# Substitutions in a minibinder against dynein axonemal light chain 1

This site on dynein axonemal light chain 1, from Lymnaeoidea, poses a problem of mixed chemistry. Aromatic and aliphatic side chains lie among hydroxyls and charges, so a 69-residue minibinder must cover greasy surface without leaving polar groups unpaired. The structures and binding outcomes here come from computational prediction, and none is measured.

Target sequence: MSKGTSIKDALKQFEDETKEKAKDAKIVKLIGKIPFIEKMDASLSQLEACEHLSLSTNKIEKIANLNGLKHLRVLSLGRNSLKSLAGIEVCNDTLQELWCSYNQIDRFKGITSMKKLKVLYMAHNKVSDLAELGKLSGISTLEDVVLIGNPIEEELSEAGRWFSEFKKKCPKVKKLDGVVFGGDD

Starting binder: MLSLSQIYDILNKKMQEEIKKLSPEEIAEAVKDFLKEYGEPLNETLLKAILGDDEDEKVREIVEEVFKK

Backbone model:
């Protein structure tokens, strides 16, 4: 028996509160449900009009069932229990912003083929490998990255090398941890 | 001395506790005072990245109040 609020029940609450059909909603926020949502179940696939989905402040462990969200531009998954971004690839053609701070994500597999991703907010996760940052370079649209509080950021910041090493790996990114890179290369 | 990541983690924890209890103006003043105490300039991007969209309308009001002239 599931211990968490189902997506189906959360969407019913959303419809009752907003008086909007989930299928027609451009903004769907299922934040901090009690009990916390644990699974992204198939009820998510009905959200065909959704441009901004938030599931922040739940206990989600895996990304799933985003295949019906053909217009998704912003996905908010902050404060969950994610260890991986696998499953997000179905959004490659549309996703522009991913907000996933305060999870346990340790690699960028899942987002490396994004075609429109501009913003990655991933503060306080578990990225520890410098080579992993190189995987972001394939996302030519990526402009604004937050990685403060990841082990690799903490290590390199202590050595005074965070911004220089990141810039070597991801020269097209314009802003890291709220700091705009200068244009003098 | 605290690292930037530690400062913002403490700030996030305090804001998550207070966001339901205090007005946007009260929280904005607390944010300004906290960051000033640690010698850190205000940074909108870091605030947004750590707060996300929990209480999104209130977070927007807090950010607007912090950065108003």
């Amino acid at each position: 028996m599931s211990k968490g609020t189902s997506i189906k029940d959360a969407l019913k609450q959303f419809e009752d509160e907003t008086k909007e059909k989930a299928k027609d909603a451009k903004i769907v926020k299922l934040i901090g449900k009690i009990p916390f949502i644990e699974k992204m179940d198939a009820s998510l696939s009905q959200l065909e009009a959704c441009e901004h989905l938030s599931l922040s402040t739940n206990k989600i462990e895996k990304i799933a069932n985003l295949n019906g969200l053909k217009h998704l531009r912003v996905l908010s998954l902050g404060r969950n229990s994610l260890k991986s971004l696998a499953g997000i690839e179905v959004c490659n053609d549309t996703l522009q912003e991913l907000w996933c701070s305060y999870n346990q994500i340790d690699r960028f597999k899942g987002i490396t083929s994004m075609k429109k991703l501009k913003v990655l907010y991933m503060a306080h996760n578990k990225v520890s490998d410098l080579a992993e940052l190189g995987k972001l370079s394939g996302i030519s649209t990526l402009e604004d990255v937050v990685l403060i509080g990841n082990p690799i950021e903490e290590e390199l910041s202590e050595a005074g090398r965070w911004f220089s090493e990141f810039k070597k790996k991801c020269p097209k990114v314009k802003k890291l941890d709220g700091v705009v890179f200068g244009g003098d290369d | 001395m605290l690292s930037l990541s530690q400062i913002y983690d403490i700030l996030n924890k305090k804001m998550q506790e207070e966001i339901k209890k205090l007005s946007p103006e009260e929280i904005a003043e607390a944010v300004k005072d906290f960051l000033k105490e640690y010698g850190e300039p205000l940074n909108e991007t870091l605030l947004k990245a750590i707060l996300g969209d929990d209480e999104d309308e209130k977070v927007r009001e807090i950010v607007e109040e912090v950065f108003k002239k």

At the start, binder helix 1 runs past target I148, Y102 and R79. Helix 3 rests on target Y121 and V146, and the loop after it reaches W99 and nearby serines. Each trial modifies the working design, the best one so far.

## Trial 1: L to K at position 4

Binder L4, in helix 1, packs against target I148. What the substitution does, in the prediction, is boost binding, so K4 enters the working design.

K4 still touches I148, while binder L46 loses its contact there. Lysine's methylenes may supply the packing with the charge left in water, but the contacts do not explain the gain.

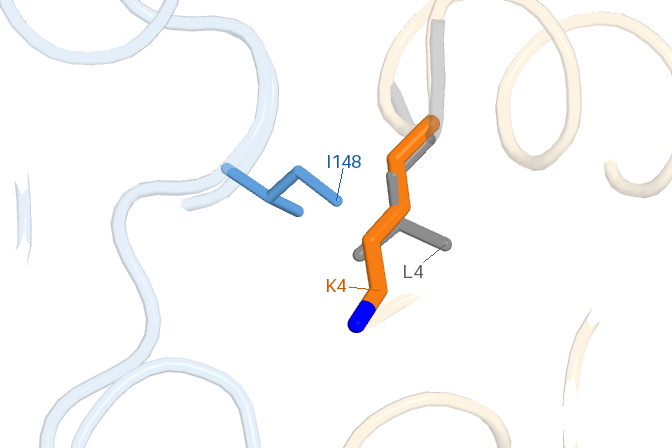
L to K at position 4 beside target I148, with the old side chain gray, the new one orange and target residues blue. In every panel, a dashed line is a polar contact in that particular model; some don't hold up in repeat predictions, and the text doesn't count them.

## Trial 2: N to Q at position 12, Q to L at 16, D to T at 53

In helix 1, N12 hydrogen-bonds to target R79 and packs on Y102, and Q16 lies against R79. Loop residue D53 hydrogen-bonds to target S54, S56 and S76. By the model's reckoning, the variant binds about as well as the working design, which stays unchanged.

Q12 and L16 keep the packing, T53 only grazes target W99, and those hydrogen bonds disappear. They may be worth little when water can replace them, or the effects may cancel.

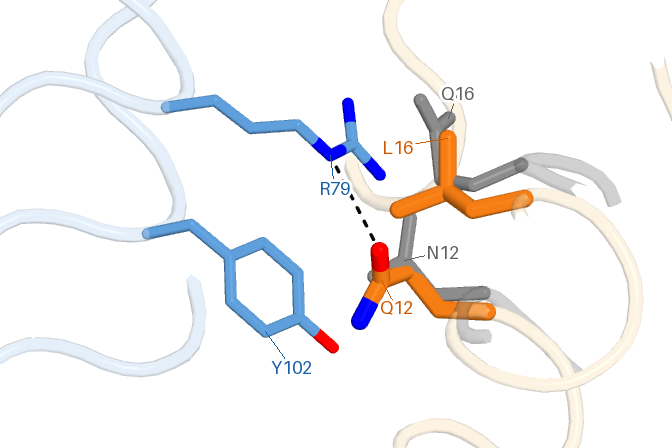
N to Q at position 12 and Q to L at 16, with target R79 and Y102.

## Trial 3: I to L at position 27, D to Y at 53, E to K at 61

I27 in helix 2 and E61 in helix 4 make no steady target contact, while D53 bonds to the target serines. The variant shows better predicted binding, and all three substitutions carry forward.

Y53 packs on target W99, L27 and K61 stay off the interface, and binder Q16 and L51 lose their hold on target R79. Aromatic packing is a plausible source of the gain, though no substitution is isolated.

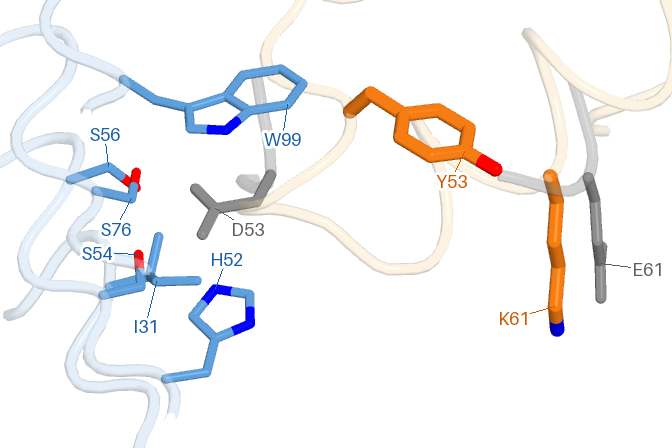
D to Y at position 53 and E to K at 61, with target W99, S54, S56 and S76.

## Trial 4: K to F at position 4, D to M at 56

K4 packs on target I148, and loop residue D56 brushes target I31. The computed annotation for this pair is strongly affinity-reducing, and it is dropped.

The model cannot place the variant reliably, leaving no contacts to read. Both substitutions trade a charge for a hydrophobe, and either could be responsible.

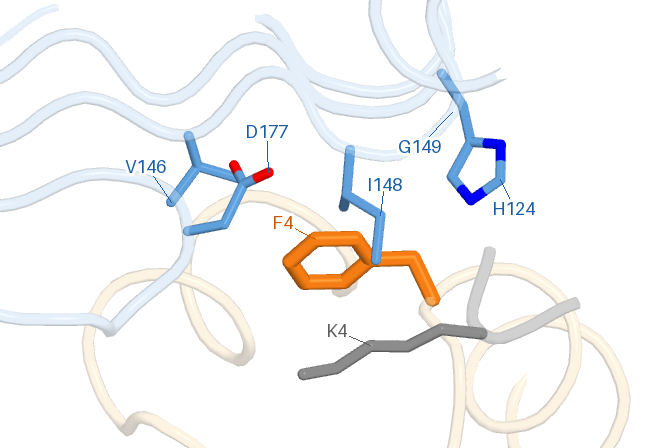
K to F at position 4, laid onto the earlier design's pose near target I148 and H124.

## Trial 5: S to L at position 5, T to I at 45, Y to H at 53

S5 in helix 1 touches target I148 and hydrogen-bonds to E154. T45 in helix 3 packs on target Y121 and G178 and bonds to K175, while Y53 rests on W99. With these substitutions, the binder is predicted to bind far more loosely, so none is kept.

No trustworthy pose emerges. Leucine and isoleucine cannot replace the hydroxyl bonds, and histidine offers a smaller ring, so all three are suspects.

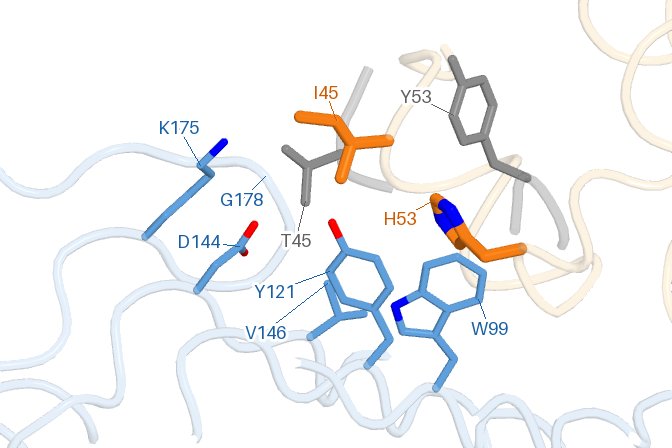
T to I at position 45 and Y to H at 53, with target Y121, K175 and W99.

## Trial 6: T to D at position 45, L to Y at 51, D to Y at 54

T45 bonds to target K175 and packs on Y121 and G178. L51 in helix 3 grazes target R79, and loop residue D54 touches W99. The binder bearing these substitutions is expected to stick far worse than the working design, and is set aside.

Its placement is uncertain. Aspartate might pair with K175, but it lacks threonine's methyl and would lie near target D144. The new tyrosines could equally crowd the interface.

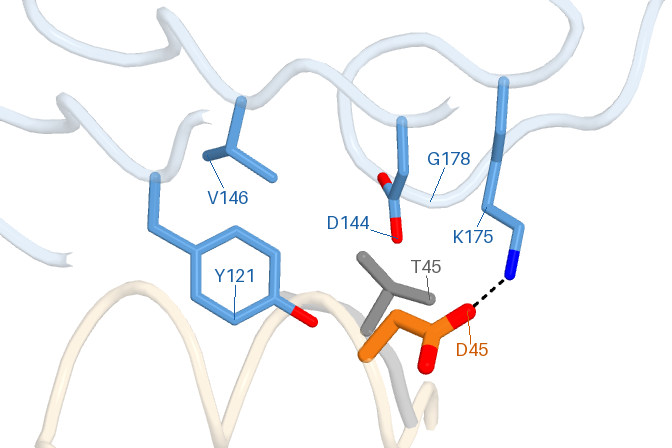
T to D at position 45, with target Y121, D144 and K175.

## Trial 7: I to M at position 50, L to Y at 51

I50, in helix 3, packs on target Y102 and I148, while L51 hardly reaches R79. What the pair does is sharply reduce predicted binding, and the working design stands.

M50 keeps Y102, exchanges I148 for A123 and makes a backbone hydrogen bond to R79. Y51 adds nothing at R79, and binder E55 leaves target S56. Flexible methionine may fill the space less well, although Y51, also present in trial 6, could be the cause.

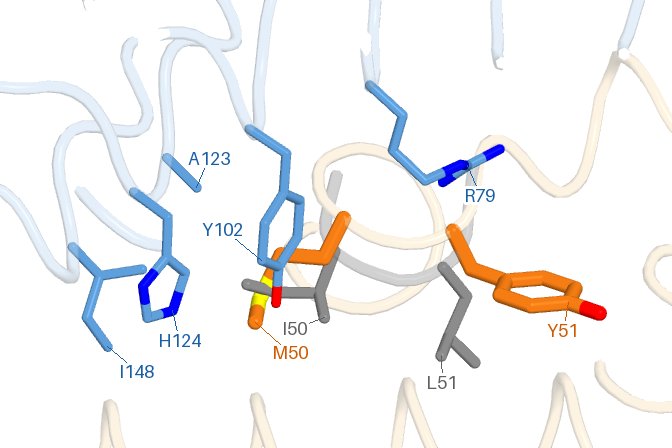
I to M at position 50 and L to Y at 51, with target R79, Y102, A123 and I148.

## Trial 8: A to D at position 49

A49, in helix 3, packs on target Y121 and V146, and its backbone hydrogen-bonds to S101. By the model's reckoning, the variant is a much weaker binder, so alanine stays.

D49 bonds to S101 and touches Y121 but loses V146. Binder D9 trades packing on target H124 for a hydrogen bond, and N12 stops packing on Y102. A carboxylate is probably too large and too costly to dehydrate in this snug spot.

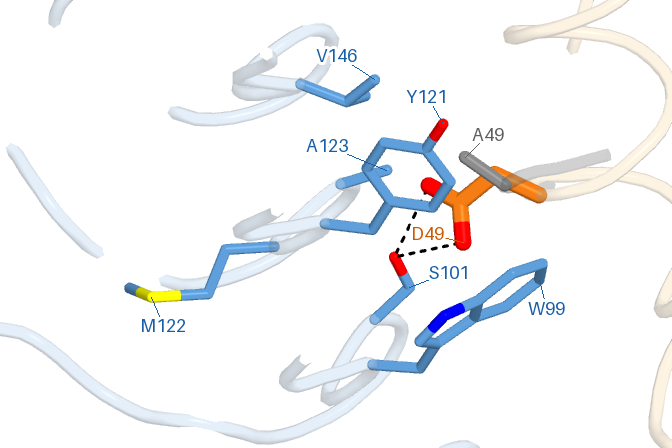
A to D at position 49, with target S101, Y121 and V146.

## Trial 9: L to A at position 46, E to T at 55

L46 in helix 3 packs on target V146 and D177. Loop residue E55 touches target S56 and G78 and forms a salt bridge with R79. The variant shows far poorer predicted binding and is discarded.

The model finds no dependable arrangement. Alanine likely leaves a gap over V146, and threonine cannot form the salt bridge, but their costs cannot be separated.

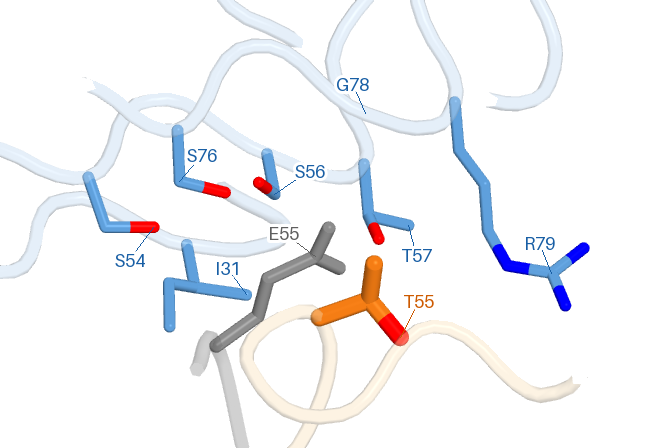
E to T at position 55, with target S56, G78 and R79.

## Trial 10: S to M at position 5, G to W at 52, D to I at 56

S5 touches target I148 and bonds to E154. In the loop, G52 and D56 only skim target R79 and I31, respectively. The predicted annotation is strongly affinity-reducing, and nothing carries forward.

The pose is unresolved. As in trial 5, the hydroxyl facing E154 is gone, but replacing glycine with tryptophan could also distort the loop.

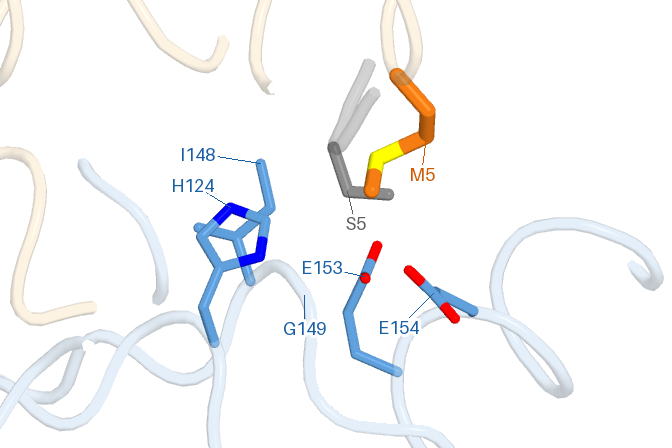
S to M at position 5, laid onto the earlier design's pose near target I148 and E154.

## Trial 11: D to Y at position 9, A to L at 49, I to L at 50

D9 in helix 1 hydrogen-bonds to target Y102 and touches H124. A49 sits against target S101, Y121 and V146, and I50 against Y102 and I148. Once these substitutions are made, the modelled binder holds the target far more loosely, so they are left behind.

There is no credible pose to inspect. Leucine may overfill position 49, though losing the D9 carboxylate or reshaping position 50 could also matter.

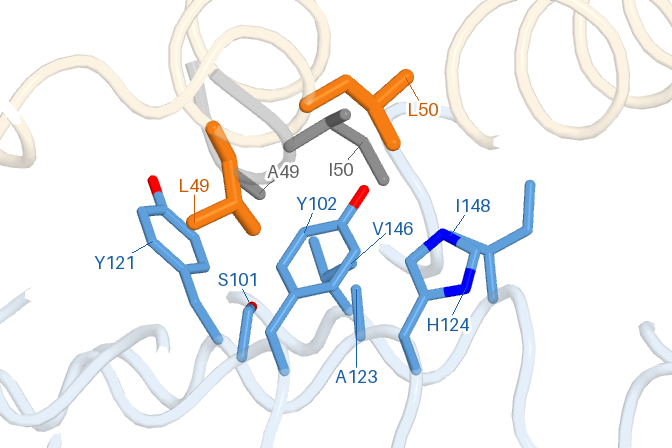
A to L at position 49 and I to L at 50, with target Y102, Y121, V146 and I148.

## Trial 12: Q to E at position 16, L to N at 51

Q16 and L51 both make only glancing contact with target R79. The binder bearing this pair is predicted to stick far worse than the working design, which is retained.

No reliable complex results, even though glutamate could complement arginine, and the contacts offer no explanation. L51 may support the binder's own fold.

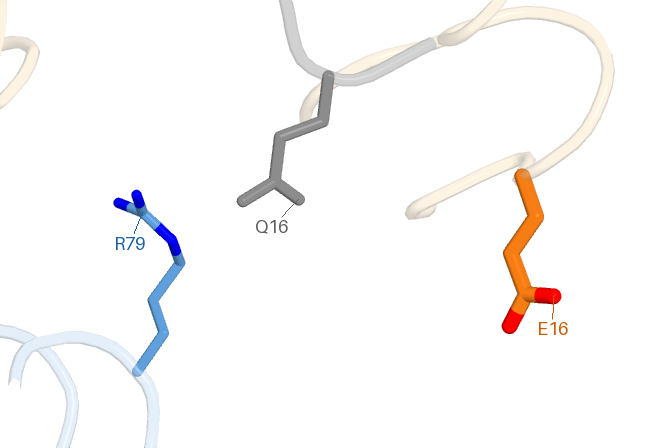
Q to E at position 16, laid onto the earlier design's pose beside target R79.

## Trial 13: A to Y at position 49

A49 holds its methyl against target Y121 and V146 and its backbone against S101. What tyrosine does here is greatly reduce predicted binding, and it is not adopted.

Y49 packs on target W99 and Y121 but loses V146 and the S101 bond. Binder D9 and N12 also lose contacts at target Y102, and D9 leaves H124. The ring seems to wedge the partners apart.

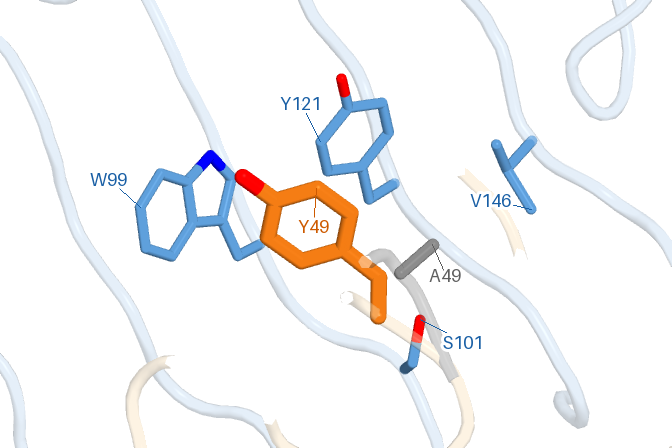
A to Y at position 49, with target W99, S101, Y121 and V146.

## Trial 14: L to W at position 46

L46 lies on target V146 and D177. By the model's reckoning, the tryptophan variant is a far weaker binder, so leucine remains.

The variant cannot be positioned with confidence. Since this substitution is made alone, the likely reading is that an indole is too bulky for the space.

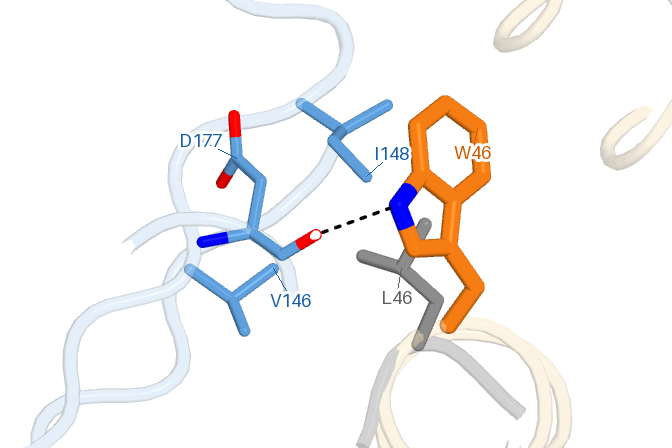
L to W at position 46, with target V146, I148 and D177.

## Trial 15: A to S at position 49, I to H at 50

A49 contacts target S101, Y121 and V146, and I50 packs on Y102 and I148. The variant shows poorer predicted binding and is not kept.

S49 preserves alanine's contacts. H50 keeps Y102 and bonds to target H124 but gives up I148. Binder L46 loses target V146, while E55 gains I31. The drop is milder than with larger residues at 49, suggesting that serine fits, but either added polar group could account for it.

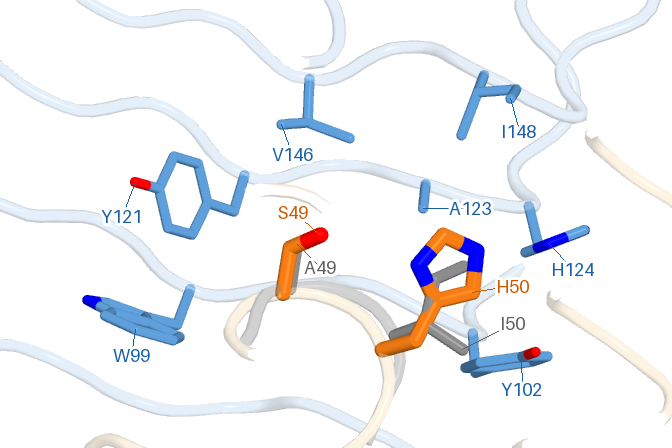
A to S at position 49 and I to H at 50, with target Y102, Y121, H124 and V146.

## Trial 16: K to T at position 48, A to V at 49, D to I at 56

K48 in helix 3 packs on target W99, A49 meets S101, Y121 and V146, and D56 grazes I31. The computed annotation is strongly affinity-reducing, and the working design is unchanged.

T48 leaves W99 and just reaches Y121, and I56 has no steady contact. V49 keeps its packing but loses the S101 bond. Binder D9 loses its bond to target Y102, and E55 loses S56 and the R79 salt bridge. Valine may hold the helix too far out, though it is not tested alone.

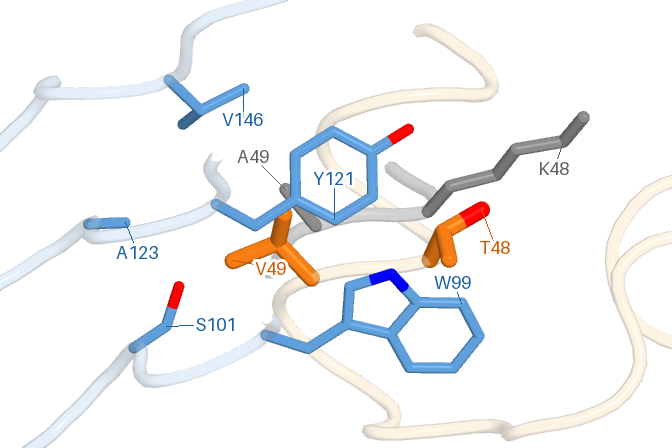
A to V at position 49 and K to T at 48, with target W99, S101, Y121 and V146.

## Trial 17: Q to R at position 16, I to V at 62

Q16 skims target R79, and I62 in helix 4 has no steady target contact. With this pair, the binder is predicted to bind more tightly, and both substitutions are adopted.

R16 packs on R79 despite their like charges, V62 stays off the target, and binder T45 adds packing on target K175. Arginines can stack, and binder E55 may offset the repulsion, but an indirect effect of V62 is also possible.

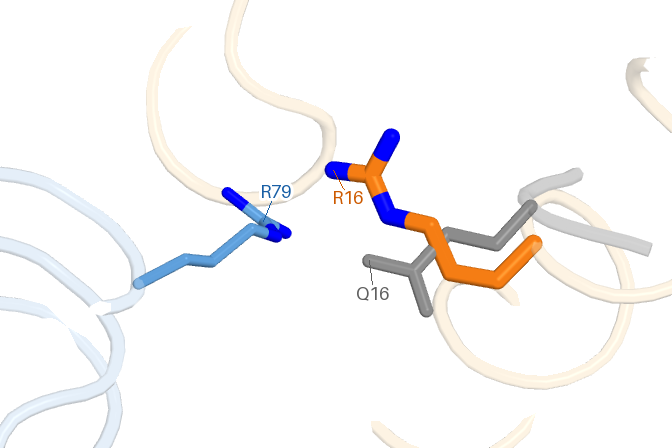
Q to R at position 16, beside target R79.

## The final design

The trial 17 variant is the best overall, with a confidently modelled interface and far better predicted binding than the start. It carries K4, R16, L27, Y53, K61 and V62.

Final binder: MLSKSQIYDILNKKMREEIKKLSPEELAEAVKDFLKEYGEPLNETLLKAILGYDEDEKVRKVVEEVFKK

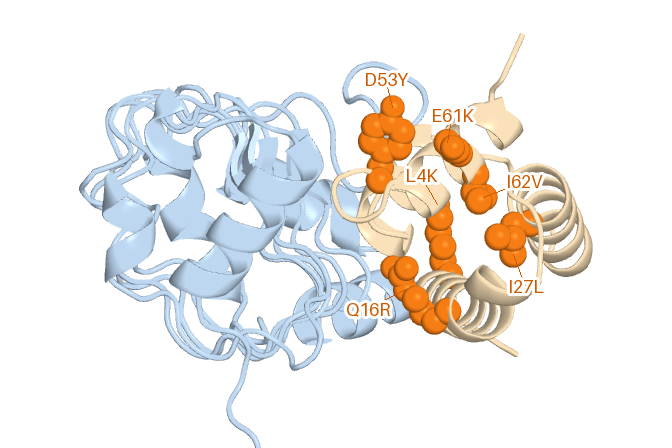
The whole final complex, with the target pale blue, the binder pale orange and side chains that differ from the start as orange spheres.

## What this target wants

The predictions favor a close-fitting helix 3. The clearest preferences, from single substitutions, are for small alanine at binder position 49, against target Y121 and V146, and for leucine over tryptophan at 46. Isoleucine at 50 appears to suit target I148.

Around this core, the favored design pairs binder hydroxyls S5 and T45 with target E154 and K175, D9 with Y102, and E55 with R79. Binder K48 and Y53 cover target W99, and R16 lies against R79, although evidence for all these comes from combined substitutions. Lysine at 4, beside target I148, is favored over leucine on its own.

The predictions argue against bulk or negative charge at 49 and an oversized ring at 46. More tentatively, they disfavor replacing the hydroxyls at 5 and 45, or altering L51, slight as its target contact is.